# Fitting a helical minibinder to histidinol-phosphatase

An arginine stands on a helix of our target, histidinol-phosphatase, offering a partner both a long hydrocarbon stem and a positively charged tip. The site runs from there across a second helix to a set of polar loops, and a 78-residue minibinder lays two helices against it.

Target sequence: MSDNQTELTARLELAREIAARAGELTLRYFQDPQLAVERKSDASPVTVADREAEQLMRAEIAAHFSSDGIIGEEFGEQPGDSSYTWVLDPIDGTKSFIHGVPLYGTLVGLTRSDEAVAGVIQMAALDESVFAATGQGAWHQRGNEPPARAQVSTQAKLAESLFCTSADTAFAERADPDGPAAYRRLAEAAGLARTWGDCYGYFLVATGRADVMVDPVFNIWDACAAKPVIEEAGGKFTDWKGEATIHHGEGVATNGRVHDQVLAVLAGR

Starting binder: KSHEELEKEAKQLAAESADRMFSAYAEKLEKGELTETELDRLAYFGALYLEGLKGFELYPALKEKFEIVLDAARKMFQ

Backbone model:
Amino acid sequence: MSDNQTELTARLELAREIAARAGELTLRYFQDPQLAVERKSDASPVTVADREAEQLMRAEIAAHFSSDGIIGEEFGEQPGDSSYTWVLDPIDGTKSFIHGVPLYGTLVGLTRSDEAVAGVIQMAALDESVFAATGQGAWHQRGNEPPARAQVSTQAKLAESLFCTSADTAFAERADPDGPAAYRRLAEAAGLARTWGDCYGYFLVATGRADVMVDPVFNIWDACAAKPVIEEAGGKFTDWKGEATIHHGEGVATNGRVHDQVLAVLAGR
Amino acid sequence: KSHEELEKEAKQLAAESADRMFSAYAEKLEKGELTETELDRLAYFGALYLEGLKGFELYPALKEKFEIVLDAARKMFQ
């Protein structure tokens, strides 16, 4: 195993552990009628669970990899001295979380020199996770069972595909291409369209239970964990123009077989 | 479980991670391996983390541990 693979494996091991612990913390607040919900300046919700989960993960990273950088939704960026940066979203799908819907997750991603190289999607309320590191495959764990290989679907026809997204109304935030029109085109082209989104859409694609996940707008902490998970499961993760990156604020994740069809539909072709 | 019991469990998880972080910094300091960058992170992030634990039963002990480690680290870099 190369030095890079050894370093990556050690970090993935911690990533799995801290995603599980942060998820366990969020479960103490999940469906609690006394949980206070605050609104950020952009009207998005946040709770004490979001902040405490991110703090927990930051503390664990500092305890084990004190030279690594950290970027997180709740507490921002703390540059590091190594080539590794942890990219955290303590509760992806906060709207699901505050409404007691079990489709929120904890996202722990890793970049090496700005390239996404490992990720964990922890679905605490469902007691399952998917995780991957570049060159190590993608894995799906249910409860305390041994991890099993995660693999995208073999669906080759968009017209027979399940298309997921976080919120259809989020497409209104895109003007080029016109977002609502792009959503409508894709929903009409796909066999089934559902808003089983946020991180769960990527989870479903990585485990072969959906074929397409599209987000019109997201932040790096929404994407970083998903890209290596999708790619190591044999899928494709790109922006809406087909570039494999987490840095462009938009995403298309598929089983790879329908990817070019999805890109063409989004573009109006 | 009651709201209060669940909140206590959440704070306990957070407190345990804070304790591990402070212990790891103390160990690096004892070995002469703590960097100035790590000191800056401890100073900023440790204080921020403790703010989130105010009122929890372990806060006084964690605060004391943090201050001891931070003071010792600052003296090392003076």

Each mutant below makes one swap in the best design so far and is compared with that design. All structures and changes in binding come from computation, not from measurement.

## Binder helix 1 and the target's Arg28, Asp32 and Glu60

Problem: Does E9D sacrifice predicted binding strength?

Solution: Yes, a great deal of it. The binder's Glu9 lies against the target's Arg28 and forms a salt bridge with it, whereas the Asp9 mutant cannot be placed reliably on the target. Aspartate keeps the charge but is one carbon shorter, so it may lack the reach this pairing needs.

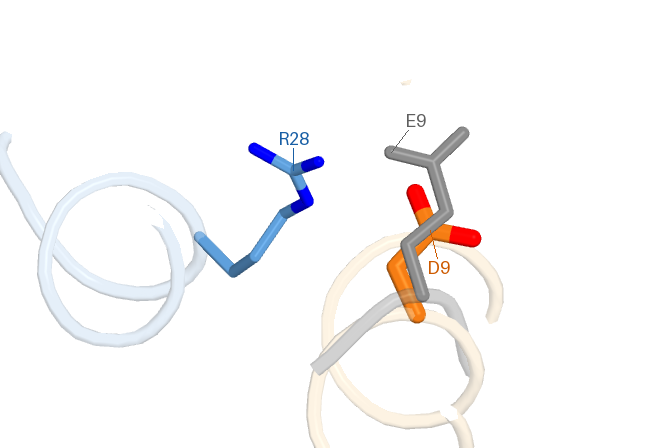
E9D beside the target's Arg28, with the old side chain in gray, the new one in orange and the target in blue. Only one of the repeated predictions is pictured each time, with dashes for its possible hydrogen bonds; the text counts only contacts that most of the models share.

Problem: Is the H3Y mutant expected to be a poorer binder than the best design so far?

Solution: Yes, a far poorer one. The binder's His3 hydrogen-bonds to the target's Asp32 and rests against both Asp32 and Gln34. Tyrosine yields no trustworthy complex, so we can only guess that its larger ring fits this loop badly.

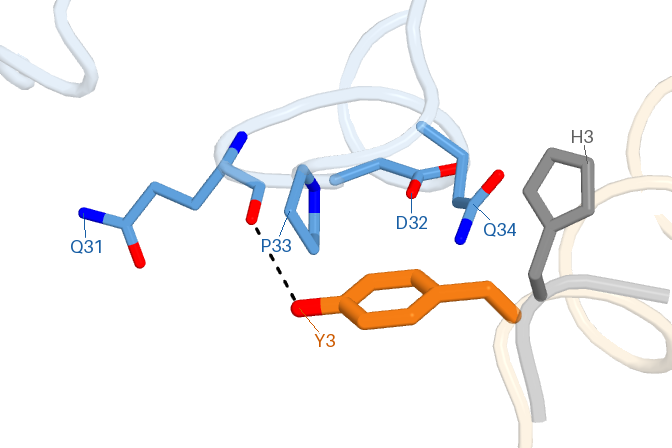
H3Y next to the target's Gln31, Asp32, Pro33 and Gln34.

Problem: Can you tell whether S17V improves or worsens modelled binding?

Solution: It worsens it sharply, and the starting design remains the best so far. The hydroxyl of the binder's Ser17 hydrogen-bonds to the target's Glu60. Valine cannot make that bond, which may be why the mutant finds no convincing binding position.

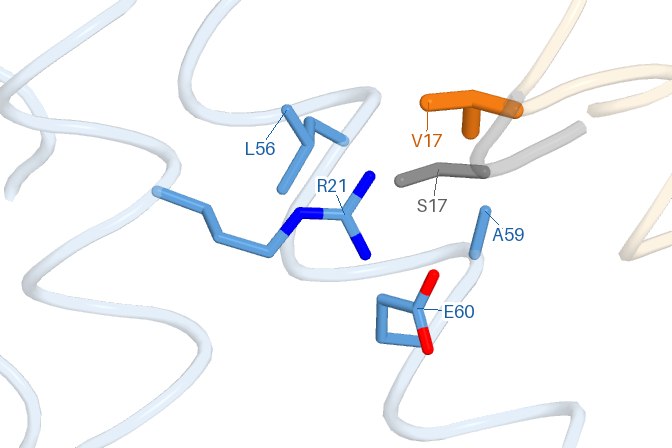
S17V among the target's Arg21, Leu56, Ala59 and Glu60.

Problem: Is it correct to say that the L6R mutant outperforms the best design so far in predicted binding?

Solution: Correct, by a wide margin, and L6R is carried forward. The binder's Leu6 simply leans on the target's Arg28. Arg6 keeps that contact, reaches the target's Asp32, and hydrogen-bonds to the backbone of its Arg28 and Phe30. Two arginines might be expected to repel, but here the stem seems to do leucine's job while the tip finds backbone oxygens.

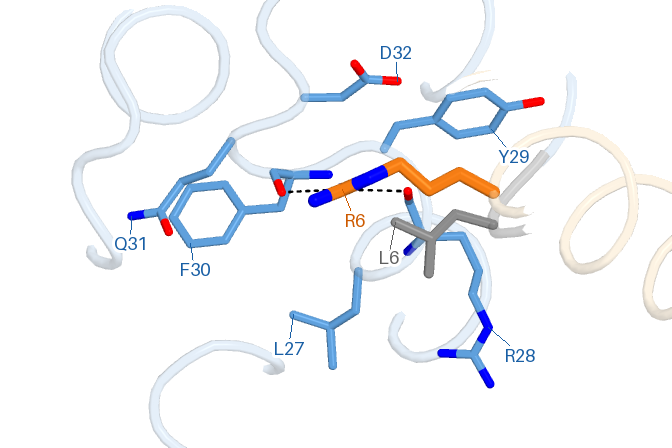
L6R with the target's stretch from Leu27 to Asp32, including Arg28 and Phe30.

Problem: If we make S17V now that the binder carries Arg6, do we lose predicted affinity?

Solution: Yes, it falls steeply again. Here the binder's Ser17 touches the target's Leu56 and Glu60 and still hydrogen-bonds to the latter. Valine gives no dependable complex, so the bonds made by Arg6 apparently cannot compensate.

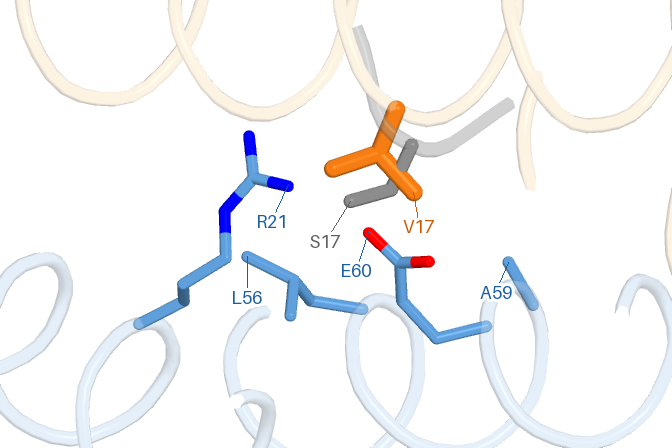
S17V, with the target's Arg21, Leu56, Ala59 and Glu60 drawn around it.

## The target's serine loop and helical face

Problem: Does E38Q give up binding strength in the prediction?

Solution: Yes, strength drops. On helix 2, the binder's Glu38 hydrogen-bonds to the target's Ser66 and Ser67, while Gln38 holds only Ser66. The binder's Lys28 also loses its bond to Ser66, and its Phe45 shifts from the target's Gln55 and Ala59 to Gln78. Glutamine is about the size of glutamate, so the missing charge is a plausible cause.

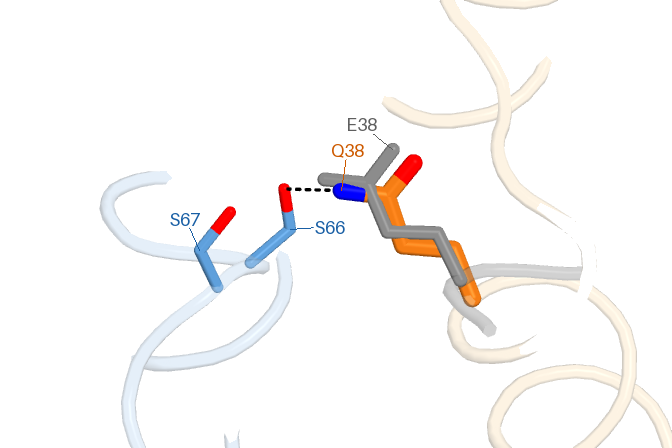
E38Q facing the target's Ser66 and Ser67.

Problem: Is the S17Y mutant computed to bind less well than the best design so far?

Solution: Yes, much less well. The binder's small Ser17 fits against the target's Leu56 and Glu60, but with tyrosine no credible arrangement emerges. Tyrosine has a hydroxyl too, though at the far end of a bulky ring. Taken with valine, this suggests that the position needs a side chain both small and polar.

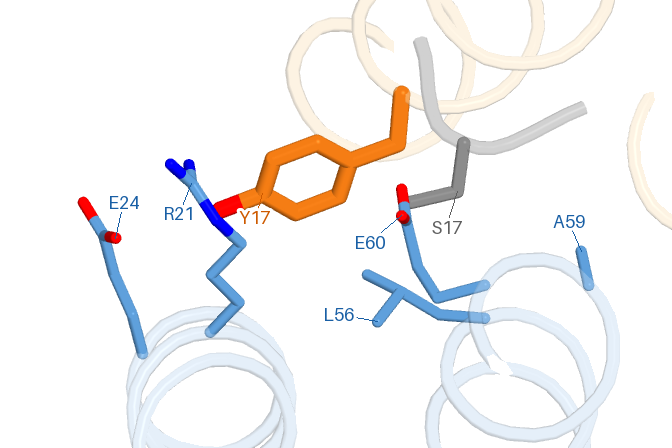
S17Y amid the target's Arg21, Glu24, Leu56, Ala59 and Glu60.

Problem: Is it fair to say that E38S beats the best design so far in modelled binding?

Solution: No, it falls far behind. The binder's Ser38 only grazes the target's Ser66, giving up the bonds that Glu38 makes to Ser66 and Ser67, and the binder's Lys28 again lets go of Ser66. New hydrogen bonds elsewhere on helix 2 do not rescue the mutant. As with glutamine, the loss of negative charge may be responsible.

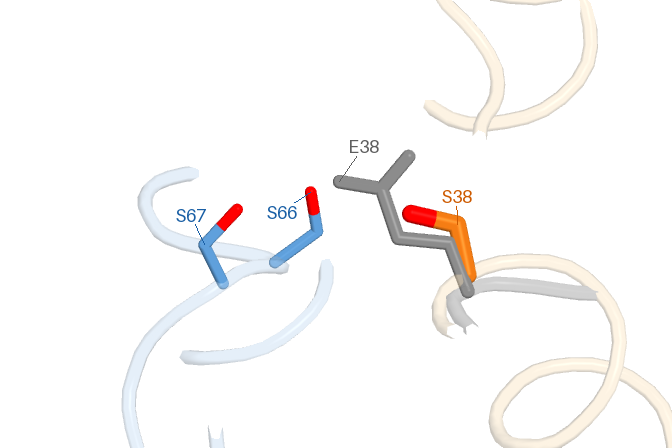
E38S alongside the target's Ser66 and Ser67.

Problem: If we make E9Q, should we expect to lose affinity?

Solution: Yes, the predicted loss is large. The binder's Gln9 still lies against the target's Arg28, but a neutral hydrogen bond replaces the salt bridge of Glu9. Aspartate offers the charge without the length, and glutamine the length without the charge, so this position appears to need both.

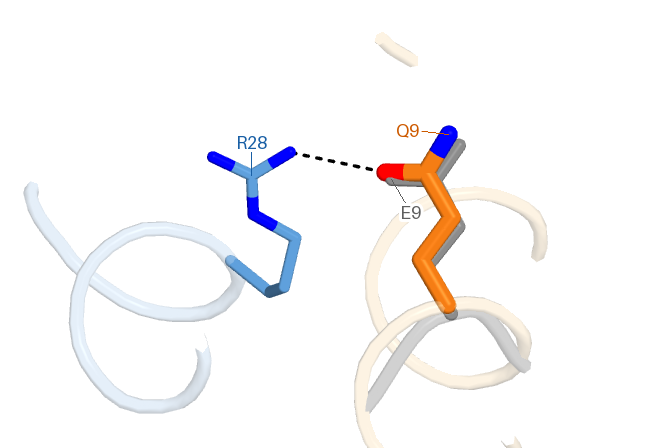
E9Q opposite the target's Arg28.

Problem: Does A10L cost any computed binding strength?

Solution: Yes, the cost is heavy, and the design with L6R alone is still the best so far. The methyl group of the binder's Ala10 nestles among the target's Leu25, Arg28 and Tyr29. The leucine mutant has no well-defined bound position, probably because the larger side chain holds the helices apart.

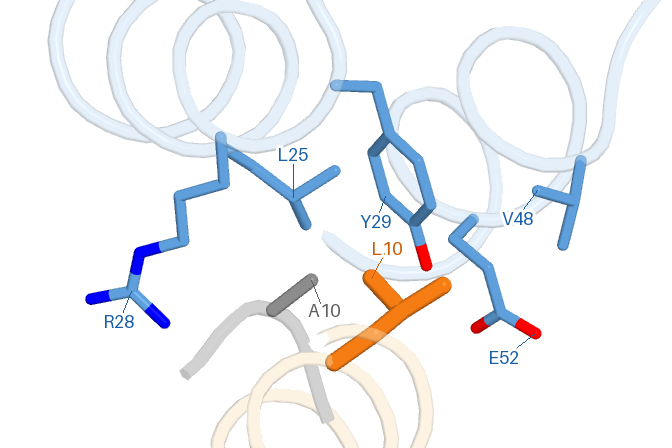
A10L near the target's Leu25, Arg28, Tyr29, Val48 and Glu52.

## Binder helix 2 and the loop around the target's Gln78

Problem: Is the R41N mutant predicted to be a poorer binder than the best design so far?

Solution: No, it is predicted to be a better one, and R41N is carried forward. The binder's Arg41 rests on the target's Gln78 and hydrogen-bonds to the backbone of its Ser66 and Pro79. Asn41 keeps all of this except the Ser66 bond.

Nearby, the binder's Thr37 gains a hydrogen bond to the target's Asp81, its Phe45 moves from the target's Gln55 to Gln78, and its Leu48 gains a backbone hydrogen bond with that same Gln55. Its Lys11 and Arg20 lose some packing. A shorter side chain may let helix 2 settle against the loop, though these mixed changes do not fully explain the gain.

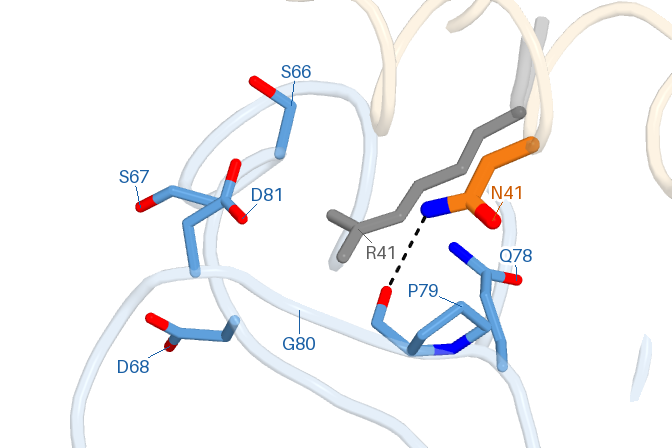
R41N with the target's Ser66 to Asp68 and Gln78 to Asp81.

Problem: Can you tell whether F45W helps or harms predicted binding?

Solution: Neither; it looks neutral, so the binder keeps Phe45. Phenylalanine lies against the target's Gln78, and tryptophan adds the target's Phe75, while the binder's Tyr49 picks up the target's Leu56. There seems to be room for a larger ring, but the extra contact brings no evident benefit.

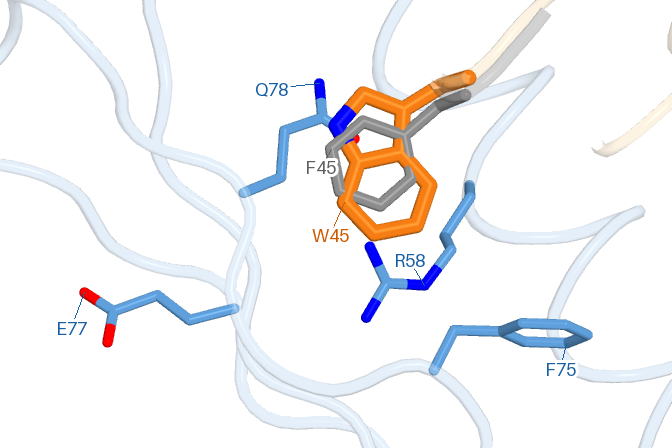
F45W among the target's Arg58, Phe75, Glu77 and Gln78.

## From the target's Gln55 to its Ser66

Problem: Is it correct to say that the A18V mutant surpasses the best design so far in computed binding?

Solution: Correct, and A18V is carried forward. On helix 1, the binder's Ala18 hardly reaches the target's Ala59, whereas Val18 sits against the target's Gln55. The binder's Tyr49 takes over from Leu48 in making a backbone hydrogen bond with Gln55 and also meets the target's Arg58, while the binder's Tyr25 reaches the target's Ser66. Valine's extra methyl groups plausibly fill space that alanine leaves empty.

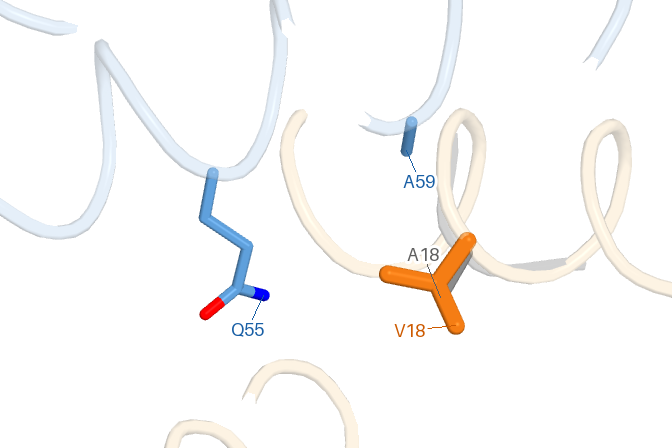
A18V beside the target's Gln55 and Ala59.

Problem: If we make E38D, do we lose modelled affinity?

Solution: No, it stays about the same, and the swap is not carried forward. The binder's Glu38 hydrogen-bonds to the target's Ser66, which Asp38 only brushes, and the binder's Tyr25 and Tyr49 lose some packing. The contacts alone do not explain this tolerance. Since glutamine and serine both fare worse, charge may matter more than the hydrogen bond, although those swaps are made in an earlier design.

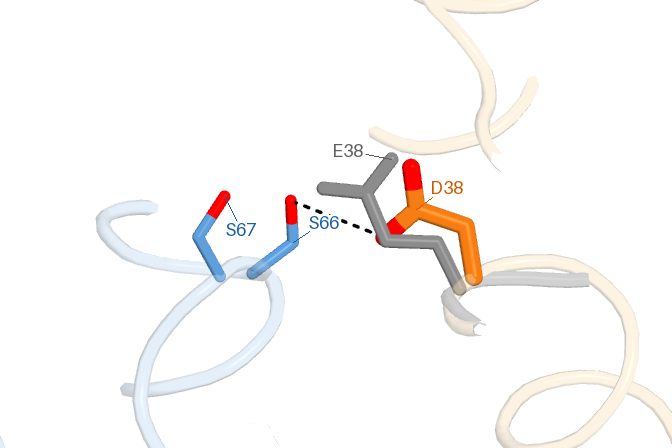
E38D next to the target's Ser66 and Ser67.

## The whole interface

The best design overall carries L6R, A18V and R41N. It is predicted to bind far better than the start, and its interface is modelled with confidence.

Final binder: KSHEEREKEAKQLAAESVDRMFSAYAEKLEKGELTETELDNLAYFGALYLEGLKGFELYPALKEKFEIVLDAARKMFQ

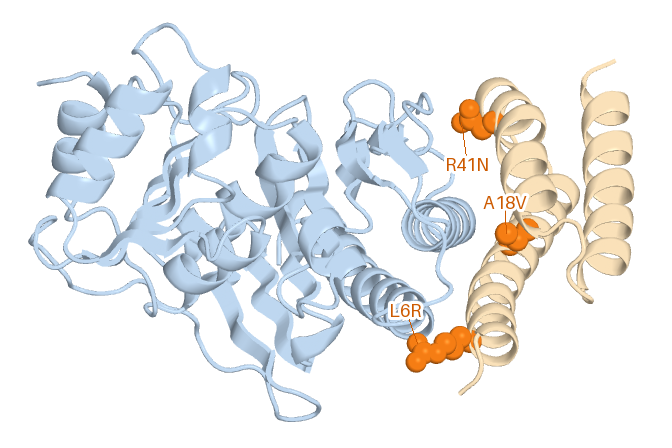
The final complex, with the target in pale blue, the binder in pale orange and the side chains from L6R, A18V and R41N as orange spheres.

Around the target's Arg28 and Asp32, the predictions favor a binder with histidine at position 3, arginine at 6 to bond with the backbone, glutamate at 9 for the salt bridge, and a compact alanine at 10. Along the target helix bearing Gln55 and Glu60, they favor a small hydrogen-bonding serine at binder position 17 and a modest hydrophobic side chain, valine, at 18. Facing the target's loops, they favor an acidic residue at 38 and asparagine over arginine at 41, while position 45 accepts phenylalanine or tryptophan.

The same predictions argue against adding bulk at binder positions 3, 10 and 17, shortening the glutamate at 9, or removing the negative charge at 9 or 38.